Substitutions in a minibinder against a bacterial DUF433 domain-containing protein

Target sequence: MRSRREKVSAPAWARHLTARADVCSGQLCAKGTRVPVAVILDSLAEGASERELLRSYPSLKPVHVRAAIAYAAHLVREEEVVPLVGRADKARREPSRRAG

Starting binder sequence: SPPDLAAMTPLQLMRYRGELVRRGSGEEAALDAVRDELERRLRRSSTREIEAGVAIMRERIASGALFPDVADWYRHIAEVAEEVLAERRAA

Backbone model:
């Protein structure tokens, strides 16, 4: 019998996040709080522990931190799958050999 | 002054557009600029490449595994892509 561990889906994680126009100016935030996902992720990247983060923002719960991380991981995976709109012009703005 | 959309990554464009949509009225010109930039990028690709990308995005949307803002973004890209394809068929 094959057994496959079920992953928590992106819609299930999304339930802990919100992007309401009247909360955080529409930024993606931890649901039930005014704490943006970006603030959570920036704090972790700067070396804050989960415990320090939860203490700094008493309204946050561990599930909010996990949902923020899941969101970031999701974006990284999806950007690699759809290349149609992936190029910024900056990589293609170099003096051409025709100018030489 | 308007942001340089051509320099934005797809994630930056998604975020920017999402904020415009959530702010509501008064952002029509900025939303049009995002649509125009998407069209400009899509037109760098062949018809076959655009068709393949739309199929991938449709499959990802149908999977039910996307965060809602990503799914909304893919729907928007697919809409613009289908307009480009329709214009190419009519020409």
């Amino acid at each position: 019998m094959r057994s496959r561990r079920e992953k928590v889906s992106a819609p299930a994680w999304a339930r802990h996040l919100t992007a309401r126009a009247d909360v955080c100016s529409g930024q993606l935030c931890a649901k039930g709080t005014r704490v943006p996902v970006a603030v959570i992720l920036d704090s972790l990247a700067e070396g804050a522990s989960e415990r320090e983060l939860l203490r700094s923002y008493p309204s946050l719960k561990p599930v909010h931190v996990r949902a923020a991380i899941a969101y970031a991981a999701h974006l990284v995976r999806e950007e690699e799958v759809v290349p149609l709109v992936g190029r910024a012009d900056k990589a293609r703005r170099e003096p051409s050999r025709r100018a030489g | 002054s308007p942001p340089d959309l051509a320099a934005m990554t797809p994630l930056q464009l998604m975020r920017y557009r999402g904020e415009l949509v959530r702010r509501g009225s008064g952002e029509e010109a900025a939303l049009d600029a995002v649509r125009d930039e998407l069209e400009r990028r899509l037109r760098r690709s062949s018809t076959r490449e655009i068709e393949a990308g739309v199929a991938i995005m449709r499959e990802r949307i149908a999977s039910g595994a996307l965060f809602p803002d990503v799914a909304d973004w893919y729907r928007h890209i697919a809409e613009v892509a289908e307009e480009v394809l329709a214009e190419r068929r009519a020409a």

All structures and outcomes here are computed predictions rather than laboratory measurements.

1. Q: Will the target be bound less tightly after the binder substitutions R22A, V54M and Y74H? A: Yes, far less tightly, by prediction. In the starting design, binder R22 rests against target A19 and hydrogen-bonds to the backbone of target G26, binder V54 grazes target L84, and binder Y74 hydrogen-bonds to target E78. The variant cannot be placed reliably on the target, and no single substitution can be blamed. The starting design remains the parent sequence, the best so far and the base for the next step.

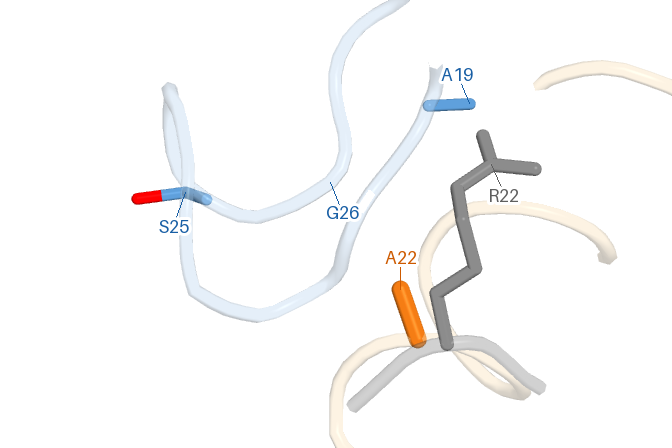
R22A laid onto the parent's pose near target A19, S25 and G26, with the old side chain gray, the new one orange and target residues blue. Here and below, any dashes link polar atoms that lie close in one sampled model; only those that persist from model to model count as bonds in the text.

2. Q: Do R60F and Y74F render the binder less effective? A: Yes, it is predicted to be much less effective. Both original side chains engage target E78, binder R60 by a salt bridge and binder Y74 by hydrogen bonds. Phenylalanine offers neither charge nor hydroxyl, so leaving this carboxylate without partners may explain why no dependable complex emerges.

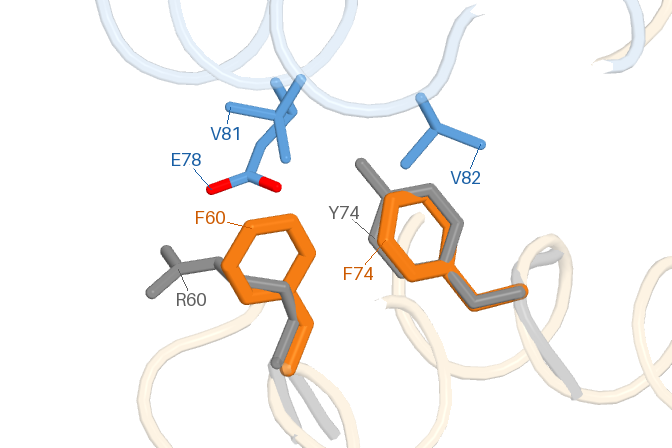
Y74F and R60F on the parent's pose, near target E78, V81 and V82.

3. Q: Where does the A7Q, R44F, R60N variant stand relative to the parent sequence? A: Far behind in predicted binding, with its placement uncertain. Binder A7 only brushes target A88, but binder R44 and R60 form salt bridges with target D89 and E78, respectively. Neither replacement is charged, though this step cannot show whether either bridge matters individually.

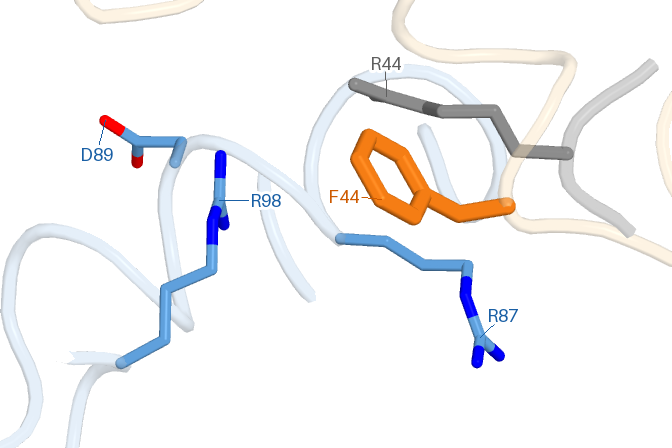
R44F with target R87, D89 and R98.

4. Q: What consequence do R40P and F67Y have for binding? A: Modelled binding becomes much weaker, with no trustworthy arrangement. Binder F67 reaches from a loop into a largely nonpolar pocket formed by target A10, W13, A14, A70, Y71 and H74, where an added hydroxyl may fit poorly. Alternatively, proline may distort the binder's second helix, from which R40 reaches target D89.

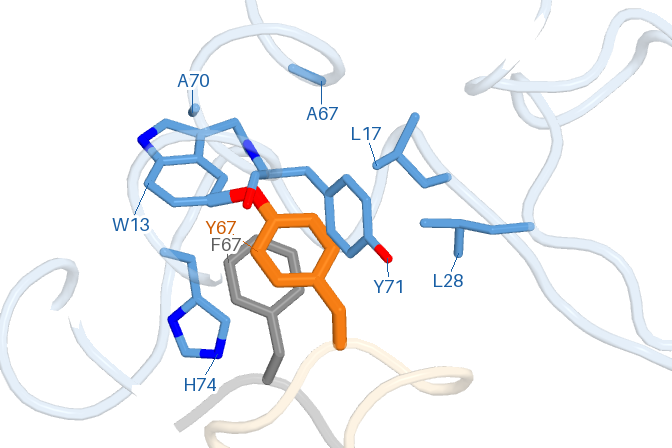
F67Y among target W13, A70, Y71 and H74.

5. Q: If R22S, R41Q and F67T are introduced, what happens to binding? A: Predicted binding decreases sharply, and the new contacts are unresolved. Threonine is probably too small for the pocket that binder F67 fills. The other substitutions shorten binder R22 and R41, which hydrogen-bond to the target backbone at G26 and V85, so the cause may be shared.

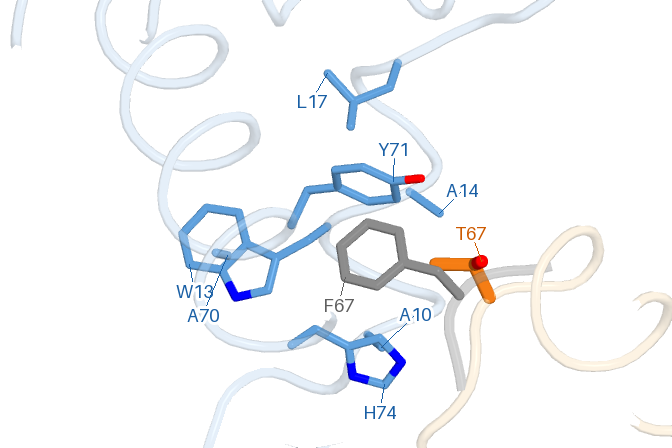
F67T on the parent's pose, near target W13, A14, Y71 and H74.

6. Q: Is the effect of I50Y and D69W on affinity positive, negative or null? A: Strongly negative, as computed. Binder D69, in the fourth helix, hydrogen-bonds to target Y71, while binder I50, in the third, hardly reaches target L84. The bulky rings might crowd their surroundings, and tryptophan lacks aspartate's hydrogen-bond acceptors, but there is no reliable structure to check this against.

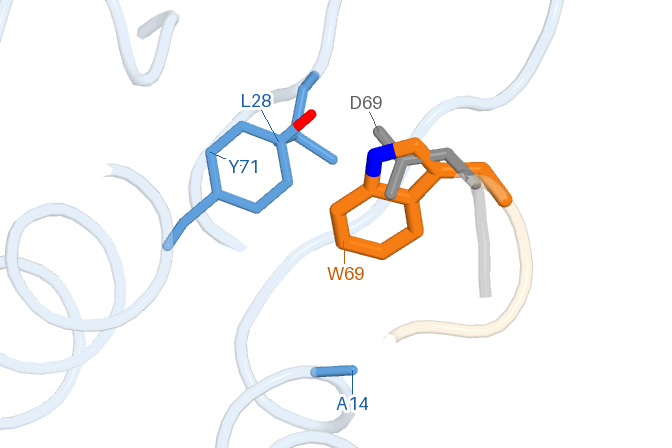
D69W on the parent's pose, near target A14, L28 and Y71.

7. Q: Will the target be held less tightly after R15E, R44K and F67N? A: Yes, the predicted hold is far looser, with no settled placement. Binder R15 only skims target L75, and lysine keeps the charge that binder R44 presents to target D89. A small polar asparagine in the pocket of binder F67 is a plausible cause, though it is not tested alone.

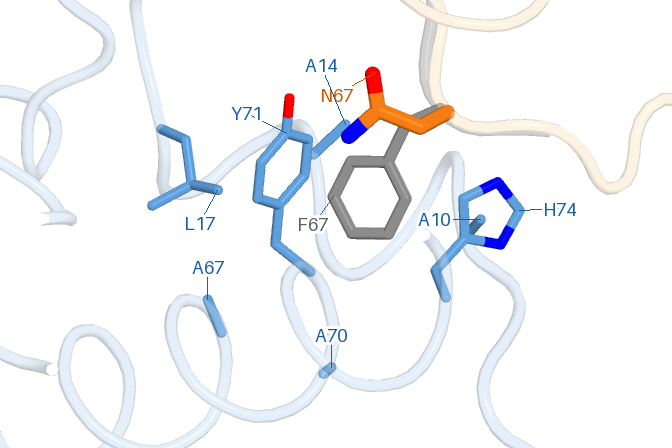
F67N on the parent's pose, near target A10, A14, Y71 and H74.

8. Q: Do R41L and V54L make the binder less effective? A: Yes, far less effective in the prediction, which yields no convincing complex. Binder R41, in the second helix, lies against target V85 and hydrogen-bonds to its backbone, a bond that a leucine side chain cannot make. Binder V54 has little contact with target L84, but enlarging it could also contribute.

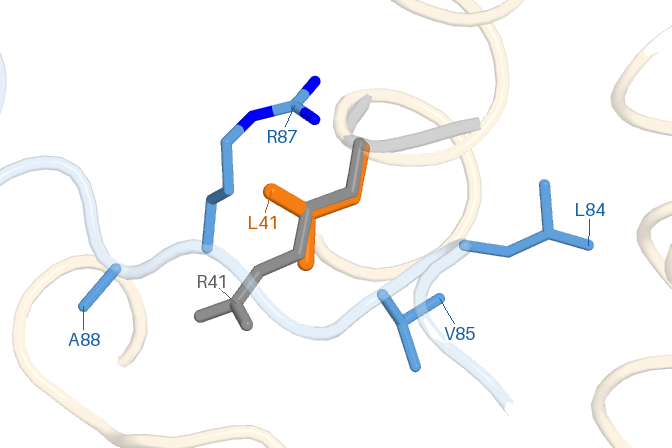
R41L on the parent's pose, near target L84, V85, R87 and A88.

9. Q: Where does the R22T, S45H variant stand against the parent sequence? A: Ahead in predicted binding. Binder S45 scarcely meets target L84, whereas the larger H45 leans on it and hydrogen-bonds to its backbone. Binder T22 gives up arginine's hydrogen bond but still touches target A19 and G26 and adds target R20. Elsewhere, binder A7 and R23 gain hydrogen bonds to target R87 and S25, and binder E19 meets target Q27, while binder R40 and R44 lose their salt bridges to target D89. A closer fit along the target's loops seems to outweigh those losses. Both substitutions are carried forward.

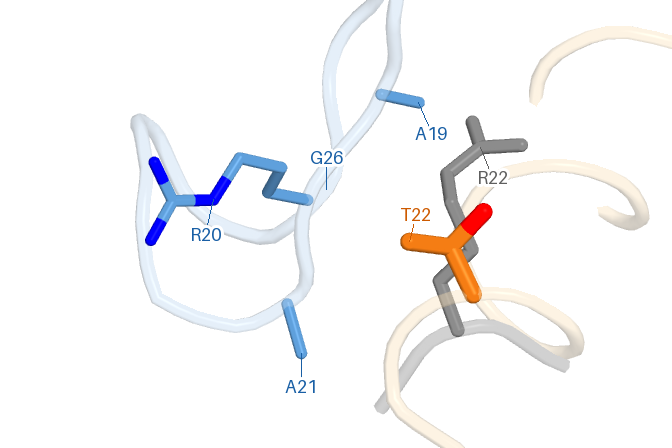
R22T with target A19, R20, A21 and G26.

10. Q: What do P10A, M57L and A65E do to binding? A: Modelled binding becomes stronger. Binder A10 keeps proline's contact with target V85 but loses target G86, binder L57 meets target V82 as methionine does, and binder position 65 stays at the fringe of the interface. These contacts do not explain the gain. All three substitutions join the parent sequence.

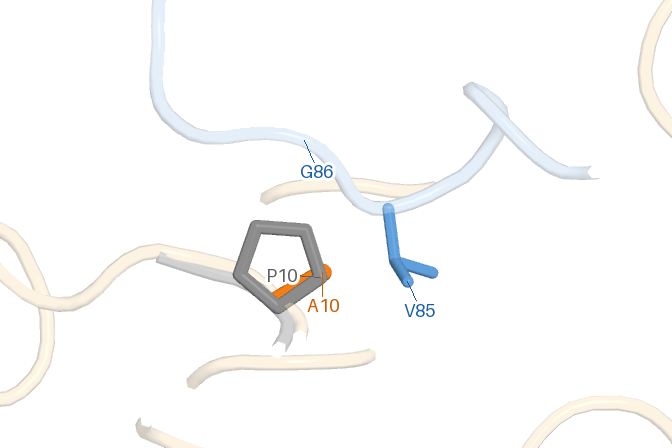
P10A with target V85 and G86.

11. Q: What happens to binding on introducing T22R, R41E and F67E? A: It is predicted to fall steeply, leaving no clear binding mode. Binder position 22 simply regains its original arginine. The glutamates are likelier causes: at binder position 41 the side chain cannot donate a hydrogen bond to the backbone of target V85, and at 67 it would bury a charge in a nonpolar pocket.

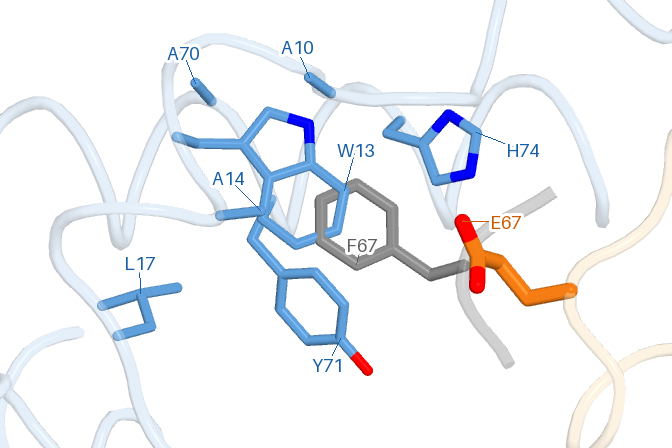
F67E among target W13, A14, Y71 and H74.

12. Q: Is the effect of T9S and Y74K on affinity positive, negative or null? A: About null, as computed. Binder position 9 makes only glancing contact either way. Binder K74 loses tyrosine's contact with target V82 but forms a salt bridge with target E78 and a hydrogen bond to its backbone, suggesting that charge can compensate for the ring. Neither substitution is kept from this step.

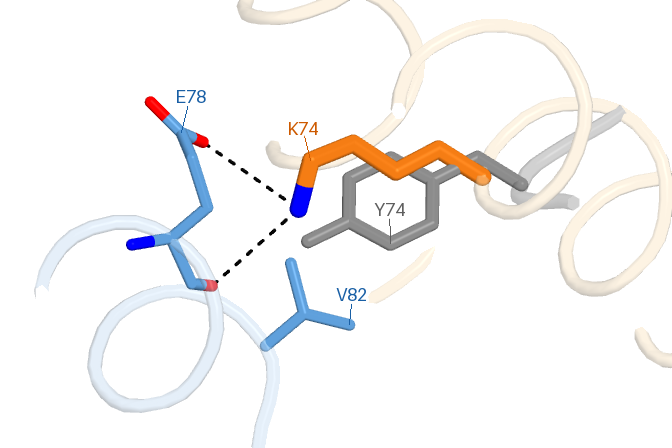
Y74K with target E78 and V82.

13. Q: Will the target be bound less tightly after R41W, F67Q and Y74F? A: Yes, much less tightly in the model, and the geometry is uncertain. The binder loses the arginine that bonds to target V85, the ring beside target W13 and the hydroxyl that bonds to target E78. Any of these losses could contribute.

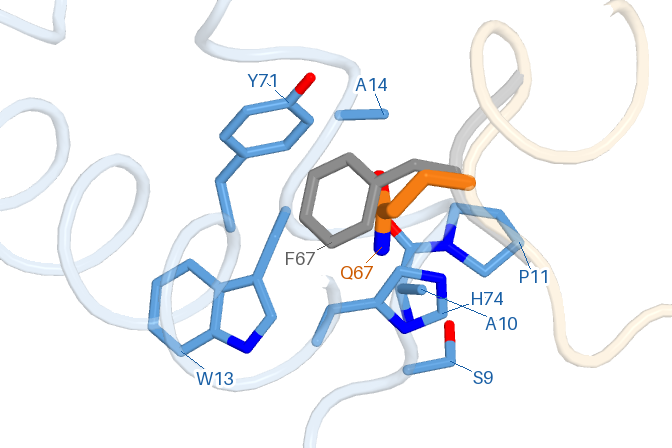
F67Q on the parent's pose, near target A10, W13, Y71 and H74.

14. Q: Do R23N, F67Y and I77P leave the binder less effective? A: Yes, it is expected to be far less effective, and it finds no reliable position. Asparagine may not reach the backbone of target S25 as binder R23 does. Binder I77 touches target V85 from the fourth helix, which proline could disrupt. As in step 4, F67Y comes with a helical proline, so tyrosine's own effect in the pocket remains unknown.

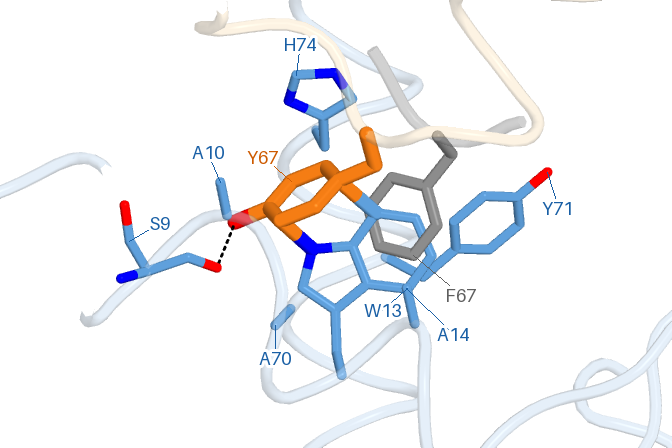
F67Y among target A10, W13, Y71 and H74.

15. Q: How does the R15W, T22M, R41I variant compare with the parent sequence? A: It falls far behind in predicted binding. Binder W15 gains contacts with target Y71 and L75, but binder M22 only grazes target A19, and binder I41 loses the hydrogen bond to target V85. The binder shifts, forming bonds with target K90 while losing the links to target S25, Q27 and R87 gained in step 9. The new contacts apparently do not make up for the old.

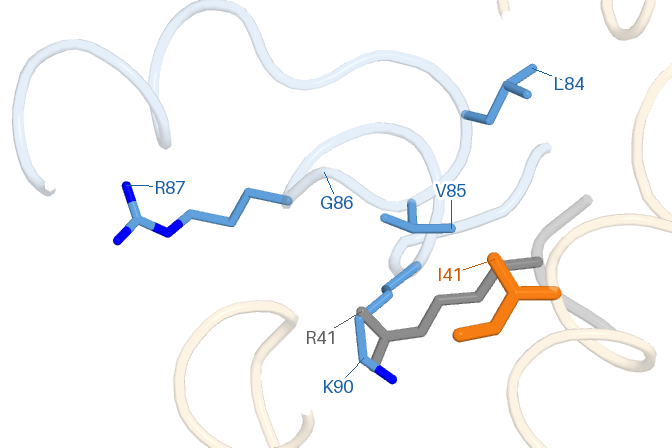
R41I with target L84, V85, G86, R87 and K90.

16. Q: What consequence do A10P, L11I and Y74K have for binding? A: Predicted binding becomes stronger. In the binder's first helix, the restored P10 regains target G86, and I11 keeps leucine's contact with target L75 while adding target E79. Binder K74 replaces tyrosine's hydrogen bond to target E78 with a salt bridge, and binder V70 also meets that glutamate. Since Y74K with T9S changes little, the first-helix substitutions may be what helps, although none is isolated. All three are kept.

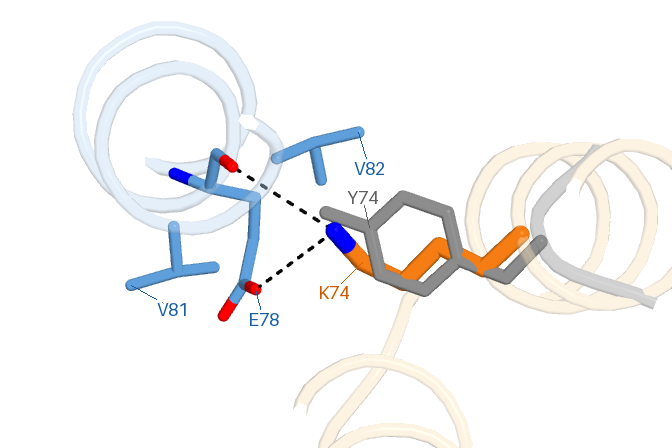
Y74K with target E78, V81 and V82.

17. Q: If E49G, F67P and I77M are introduced, what happens to binding? A: Computed binding decreases greatly, with no credible placement. Proline probably cannot fill the pocket of binder F67 and may reshape its loop. Binder E49 hardly contacts target L84, but glycine could loosen its helix, and methionine may fit target V85 differently from binder I77. The parent sequence stands.

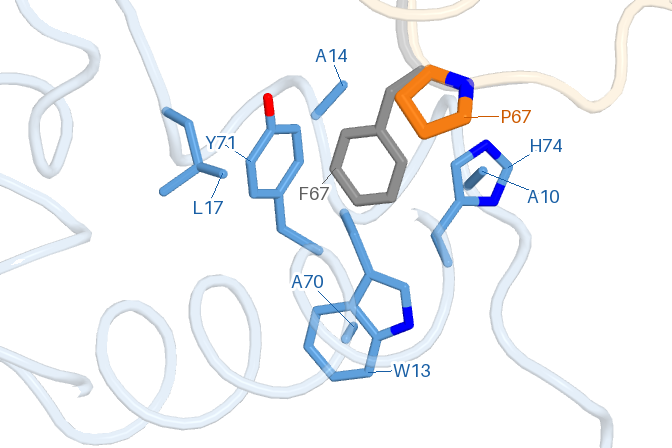
F67P on the parent's pose, near target W13, A14, Y71 and H74.

The best design comes from step 16 and is predicted to bind far better than the start. It carries L11I, R22T, S45H, M57L, A65E and Y74K.

Final binder sequence: SPPDLAAMTPIQLMRYRGELVTRGSGEEAALDAVRDELERRLRRHSTREIEAGVAILRERIASGELFPDVADWKRHIAEVAEEVLAERRAA

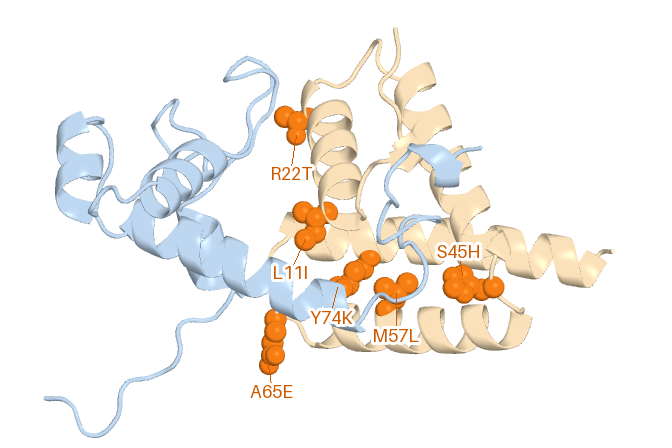
The final complex, with the target pale blue, the binder pale orange and side chains that differ from the start as orange spheres.

The predictions favor phenylalanine at binder position 67, in the pocket around target W13, Y71 and H74, with binder D69 hydrogen-bonding to target Y71. They favor polar partners for target E78: arginine at binder position 60 and lysine or tyrosine at 74. Along target V82 to R87, the preferred binder combines nonpolar contacts from its P10, L38, L42, L57 and I77 with hydrogen bonds from its R41, R44 and H45 to the target backbone. Binder I11 covers target L75, and binder T22 and R23 suit the target loop from A19 to G26. Salt bridges to target D89 appear dispensable.

The predictions disfavor variants that replace binder F67 or R41, remove the charge at binder position 60, or put proline at helical positions 40 or 77. Every step combines substitutions, so each single-position preference remains an inference.